The target was corrinoid adenosyltransferase from Candidatus Shapirobacteria.

Target sequence: MSIVTKTGDKGETGVMGKRLSKDDVLLETIGELDELMAVMGIVKLKIKINELIIKNINNDLYKISGLLAGWKVEIDLVSKIKKMEDEIYKKEKKMKLVNRFLKPGDDLDVWLNWARTVCRRAERRMVSLNKVEKIDKNILIFINRLSDYLFILSRRQK

Starting minibinder: GEESKRERIRRAALEVIEEVKEKFRKGKLTPEVLAEKALKVLEKVGPDIPPEKAVEIFFRLLRQKMRQ

This is the structural model for those sequences.
Amino acid sequence: MSIVTKTGDKGETGVMGKRLSKDDVLLETIGELDELMAVMGIVKLKIKINELIIKNINNDLYKISGLLAGWKVEIDLVSKIKKMEDEIYKKEKKMKLVNRFLKPGDDLDVWLNWARTVCRRAERRMVSLNKVEKIDKNILIFINRLSDYLFILSRRQK
Amino acid sequence: GEESKRERIRRAALEVIEEVKEKFRKGKLTPEVLAEKALKVLEKVGPDIPPEKAVEIFFRLLRQKMRQ
């Protein structure tokens, strides 16, 4: 059960065997998002950078979890994706200006890498969910871009 | 060993899960509260347990207990 999946009000949507598999994948996906939101909150407290951006991403994940649970949620995912892409671009540009790229053995922020790992696991669950219940493609794009954002942020120069 | 570490995580998680259930009943369970409770689990288990493992187990147990 997640913080937004209280309802259980969705009716059965297929043959019995598929219903069980579909419910399992949905619950696992929502559970992965709960874990991701918690880890993002921990990372925000540990790294102290981009706190507002990370908080806003967490609010977006909260709304995405609600959409998956069948709630009426208003969110402009296209705009949210664009904002993340803009932040990635800014970070990539800054990295090129300082002529620094990650090499084998370079420090990687362990907190941000943890969040990225959880994000990638959540994405895999969303892909599995999409195979049994079509979801908004922008949700898939969002989680994919979030993984990219966490990766580029973890490459900060120390 | 390994079984002892899993039991430490389980004990800490079960205590914190009751707090999560209370927040949920009051309509006060937020992403920030989830982060706070995950951190509480990490504090209870101690520094010799990898955070990733403790938090993964915590959320697995939480999903199980919230379905009951």

Every structure and outcome here came from computation, so the rankings reflect predictions rather than measured affinities.

We began with V55->A, in the binder's third helix, and it ranked far worse than the start. Alanine still reached the target's W114, as valine had, but binder P51 slid from W114 to W111, and binder F59 lost the target's D34. Valine's extra bulk probably helped seat the helix against the tryptophan. The starting design remained the running best.

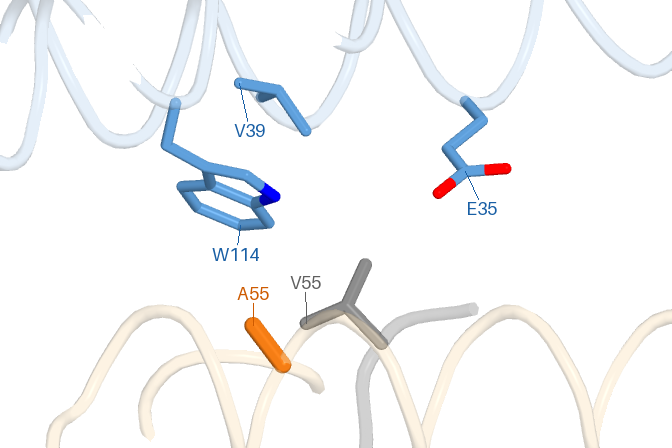
V55->A is shown near target E35, V39 and W114, with the old side chain in gray, the new one in orange and target residues in blue. Here and below, any dashes link polar atoms that lie close in one sampled model; the text counts only contacts that most of the models share.

The next step combined F24->W in the first helix, T30->V in the following loop and L34->E in the second helix. It ranked far worse and was dropped. Binder F24 had rested against target K6 and binder L34 against target D34, while T30 had no lasting contact. The mutant could not be placed reliably on the target. Glutamate beside an aspartate might have been repelled, but that remained a guess.

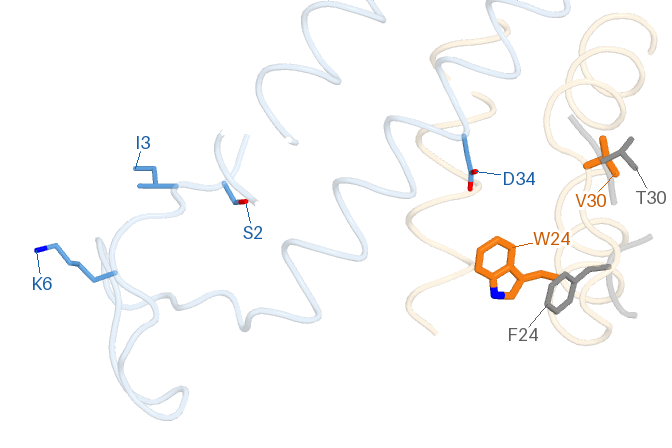
F24->W and T30->V are shown with target S2, I3, K6 and D34.

L34->K, paired with R63->S in the third helix, was predicted to diminish binding sharply. Lysine did form a salt bridge with target D34, but serine gave up arginine's contact with target G31, the binder shifted, and its L29 left target I3. An attractive charge pair was not enough to carry this step, and neither mutation was kept.

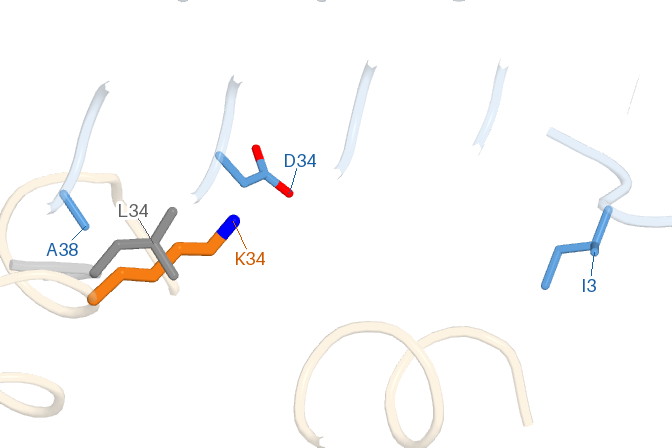
L34->K is shown with target I3, D34 and A38.

Then came R63->K and, in the binder's tail, R67->E. This pair also ranked far below the start, which stayed the running best. Lysine traded the contact with target G31 for a salt bridge to target E28, while glutamate lost arginine's hold on target L27. An acidic tail may have been a poor match for this acid-rich region, though the two effects could not be separated.

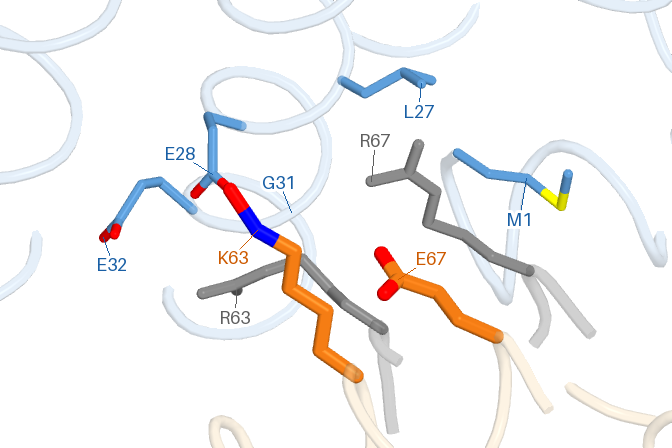
R63->K and R67->E are shown with target L27, E28, G31 and E32.

A35->G and L39->R in the second helix, with I57->V in the third, ranked far worse and were discarded. Binder A35 had nestled against target A38 and G41, and binder L39 against target I42; I57 had no persistent partner. No trustworthy arrangement emerged for the mutant. Glycine tends to loosen helices, and arginine brings charge to a nonpolar contact, so either could have contributed.

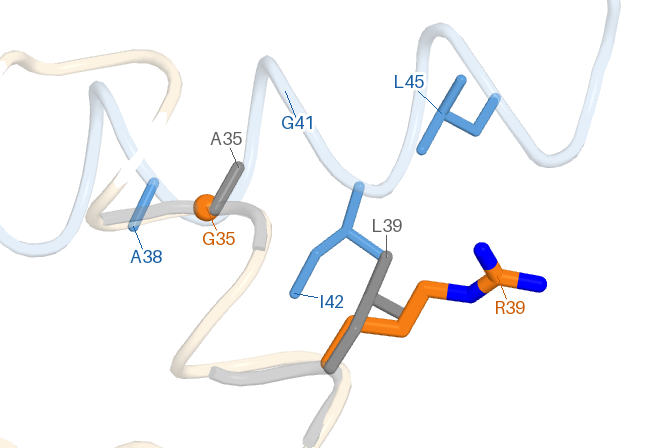
A35->G and L39->R are shown with target A38, G41, I42 and L45.

E56->H, alone in the third helix, was predicted to stabilize the complex. The glutamate had only grazed the target's E35 and R121, whereas histidine lay against both and hydrogen-bonded to them. Its ring can both donate and accept hydrogen bonds, which suits a neighboring acid and base, and the mutation also removed a negative charge beside E35. This became the running best.

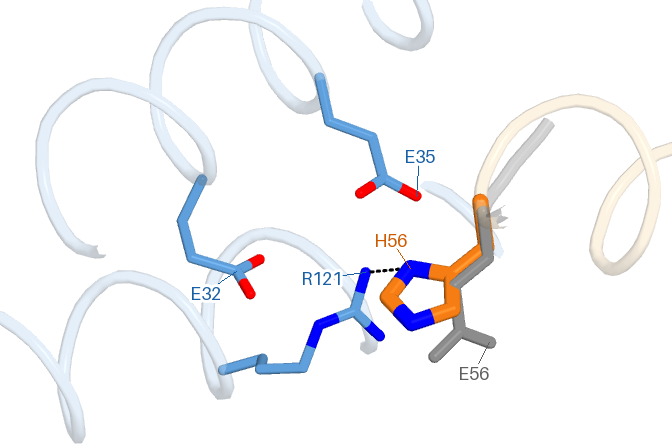
E56->H is shown with target E32, E35 and R121.

On that background, E52->P and R67->Y together ranked better. Near the start of the third helix, proline kept the contact that glutamate had made with target W114. In the tail, arginine had by now been forming a salt bridge with target D24, and tyrosine instead leaned on target L27. Both new rings offered surfaces suited to hydrophobic partners, and proline often fits a helix's first turn. Either might have supplied the gain, and both were carried forward.

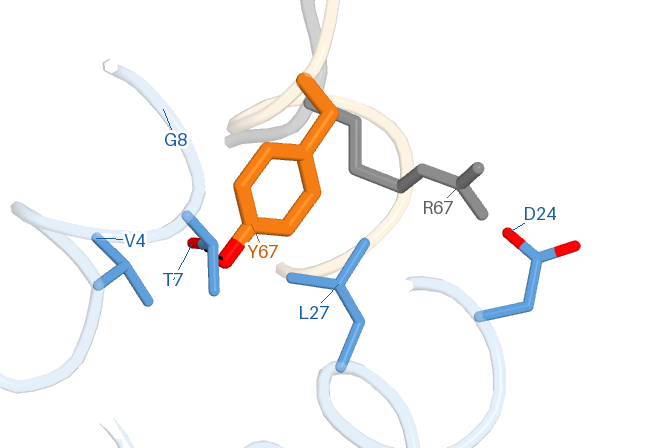
R67->Y is shown with target V4, T7, D24 and L27.

We next saw A35->V and A38->V in the second helix, with F59->A in the third, and the prediction was diminished binding. Binder V38 settled against the target's own A38, but binder positions 34, 35 and 59 lost that residue. Where phenylalanine had spanned target D34, E35 and A38, alanine reached only E35. The binder shifted, and new polar contacts from its R63 and Y67 evidently did not compensate. The running best stood.

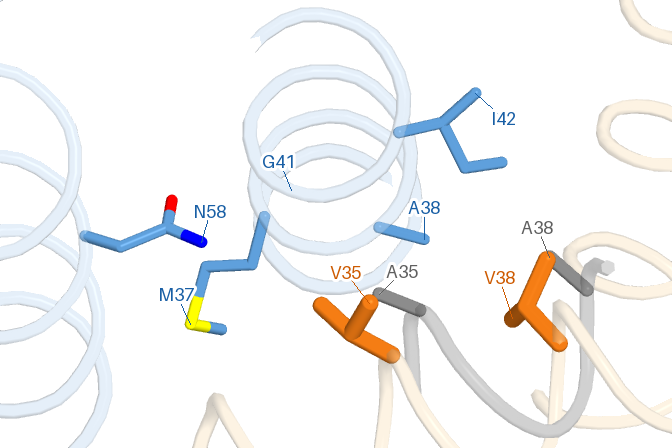
A35->V and A38->V are shown with target M37, A38, G41 and I42.

E32->M and L42->V in the second helix, plus Y67->K, left the ranking about unchanged. Binder E32 had only skimmed target K55 and N59, while methionine lay along target G41, K44 and L45. Valine lost leucine's faint touch on target I42, and lysine let go of target L27. As the binder moved, its P31 left target Y62 and its L34 left target D34 and A38. Gains and losses may have canceled, and the mutations were not adopted.

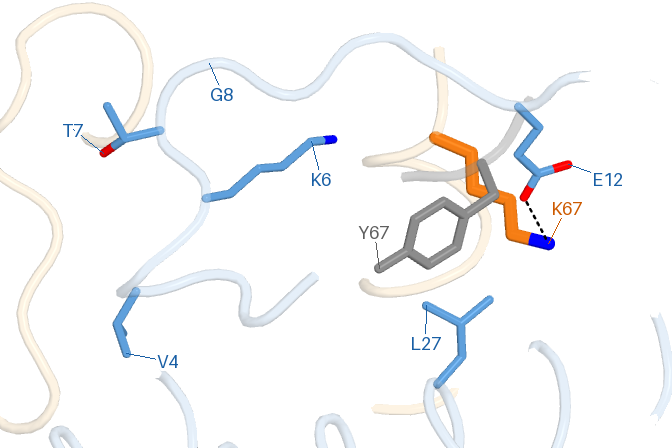
Y67->K is shown with target V4, K6, E12 and L27.

With L39->I and P52->L, the complex was predicted to be greatly destabilized, so the running best held. Isoleucine still met target I42, leucine still met target W114, and the visible loss was binder L34's contact with target A38. These contacts did little to explain so large a drop.

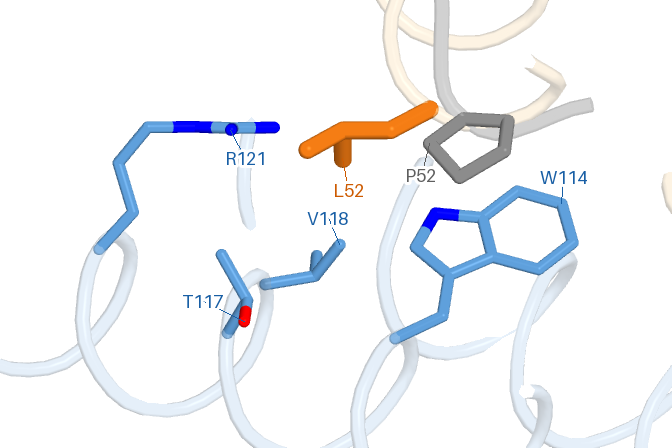
P52->L is shown with target W114, T117, V118 and R121.

The following step brought E43->K and K44->M in the second helix together with R63->T, and it was predicted to boost binding. Binder positions 43 and 44 had no consistent target contact before or after. Arginine had been merely brushing target L27, E28, G31 and E32, whereas threonine sat against G31. Binder Y67 also gained contact with target I30 and a hydrogen bond to target D34. A compact, branched side chain plausibly fitted the space over the glycine, although the other mutations may have helped indirectly. All three entered the running best.

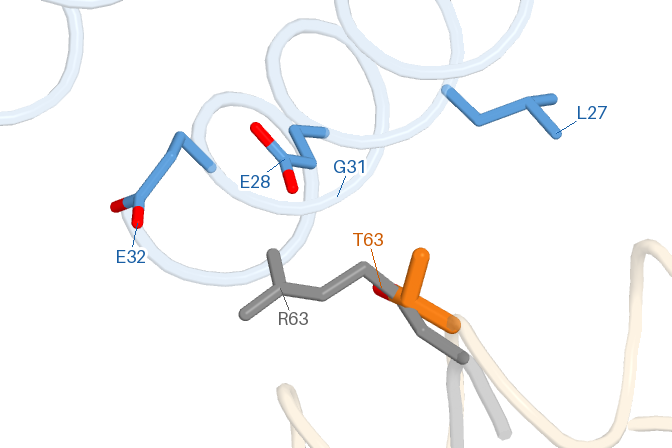
R63->T is shown with target L27, E28, G31 and E32.

L34->F and L39->F, both in the second helix, ranked worse and were set aside. At position 34, phenylalanine kept leucine's partners, target D34, M37 and A38, but at 39 it lost target I42. Binder T63 moved from target G31 to L27, and binder E32 picked up a salt bridge to target K55. The larger rings may have fitted this face less well than the leucines.

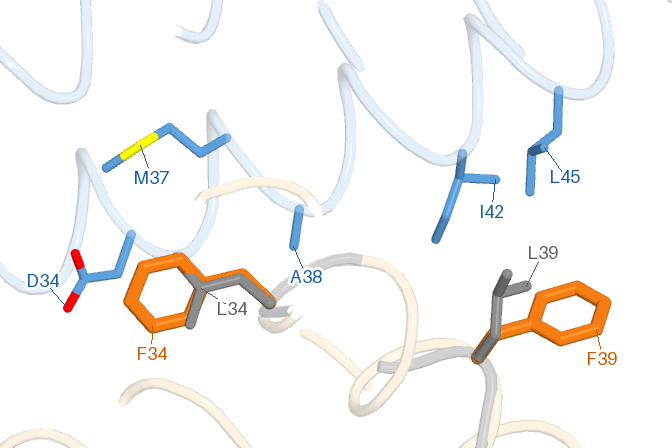
L34->F and L39->F are shown with target D34, M37, A38, I42 and L45.

For E32->L, V55->L and F59->Y, the ranking was far worse, and the running best was retained. Binder E32 had been peripheral, but V55 had met target W114 and F59 had covered target D34, E35 and A38. The mutant's placement was too uncertain to read contacts from. Enlarging two central side chains might have crowded the interface.

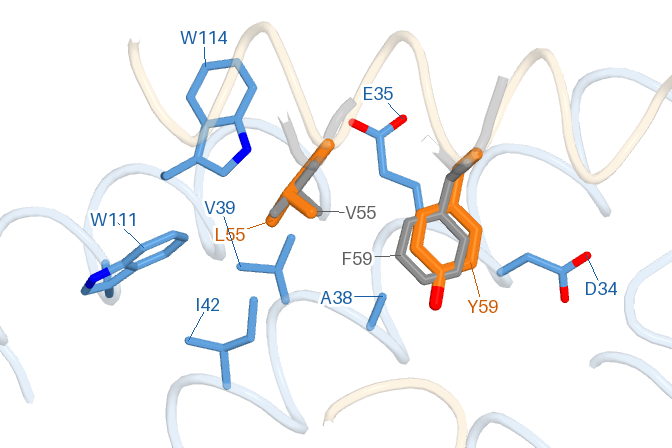
F59->Y and V55->L are shown with target D34, E35, A38 and W114.

H56->R, by itself, ranked about level with the running best. Histidine's hydrogen bonds gave way to salt bridges with target E32 and E35, but arginine also pressed against target R121, bringing like charges together. That repulsion may have offset the attraction. Histidine stayed.

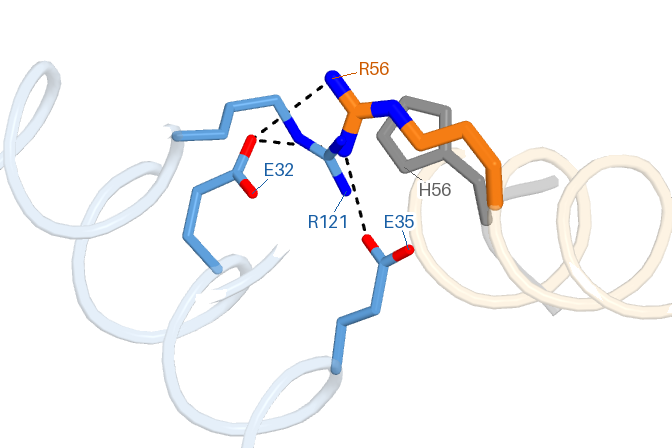
H56->R is shown with target E32, E35 and R121.

F24->M and V55->M, with M66->R at the end of the third helix, were predicted to destabilize the complex and were not kept. At position 24, methionine lost phenylalanine's contact, by then with target I3; at 55, it still reached target W114. Arginine turned a glancing contact with target D34 into a salt bridge. Meanwhile, binder H56, T63 and Y67 lost their snug fits against target E35, G31 and I30, respectively, which suggested a disturbance along the third helix and tail.

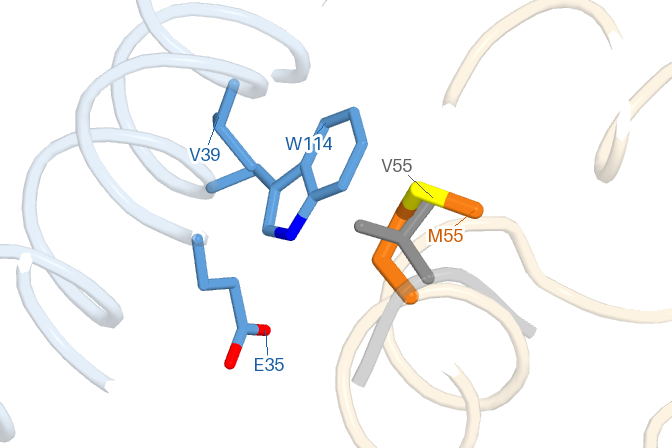
V55->M is shown with target E35, V39 and W114.

T30->S, L39->E and T63->R together ranked worse, leaving the running best in place. Binder position 30 stayed clear of the target. Glutamate exchanged leucine's contact with target I42 for a salt bridge to target K46, arginine lay against target E28 instead of G31, and binder L34 lost target M37. Once more, a new salt bridge had come with lost close packing.

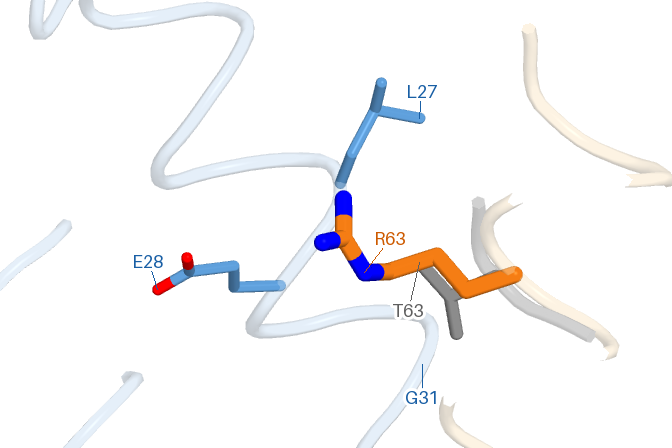
T63->R is shown with target L27, E28 and G31.

The best design overall therefore carried E43->K, K44->M, E52->P, E56->H, R63->T and R67->Y. It ranked far better than the start, and its interface was predicted with confidence.

Final sequence: GEESKRERIRRAALEVIEEVKEKFRKGKLTPEVLAEKALKVLKMVGPDIPPPKAVHIFFRLLTQKMYQ

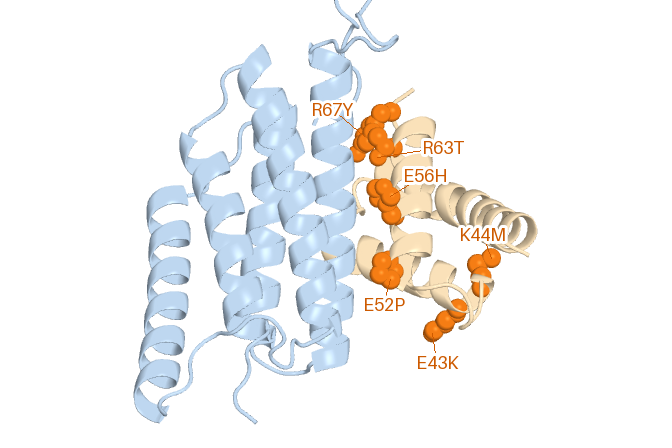
The whole final complex is shown with the target in pale blue, the binder in pale orange and the side chains that differ from the start as orange spheres.

So what did this target want? The predictions favored a closely fitted, largely nonpolar surface on the binder's second and third helices. On the second, P31 met target M37, N58 and Y62, L34 covered target D34, M37 and A38, a small A35 fitted over target A38 and G41, and L39 met target I42. Nearby, binder F24 rested on target I3, and the backbone of binder L29 hydrogen-bonded to target Y62.

On the third helix, the predictions favored P51, P52 and a medium-sized V55 around target W114, and F59 across target D34, E35 and A38. Position 56 was best served by a side chain able to bond with target E35, with histidine also pairing with target R121 and arginine doing about as well. A compact T63 suited target G31, and Y67 joined nonpolar contact with target L27 and I30 to a hydrogen bond with target D34.

The predictions argued against shrinking binder V55 and, less directly, against enlarging it, replacing F59, or putting charge or aromatic bulk at binder positions 34 and 39. Only the mutations V55->A, E56->H and H56->R were tested alone, so the other preferences were inferred from combinations. Across those, the predictions favored preserving close packing over trading it for a salt bridge.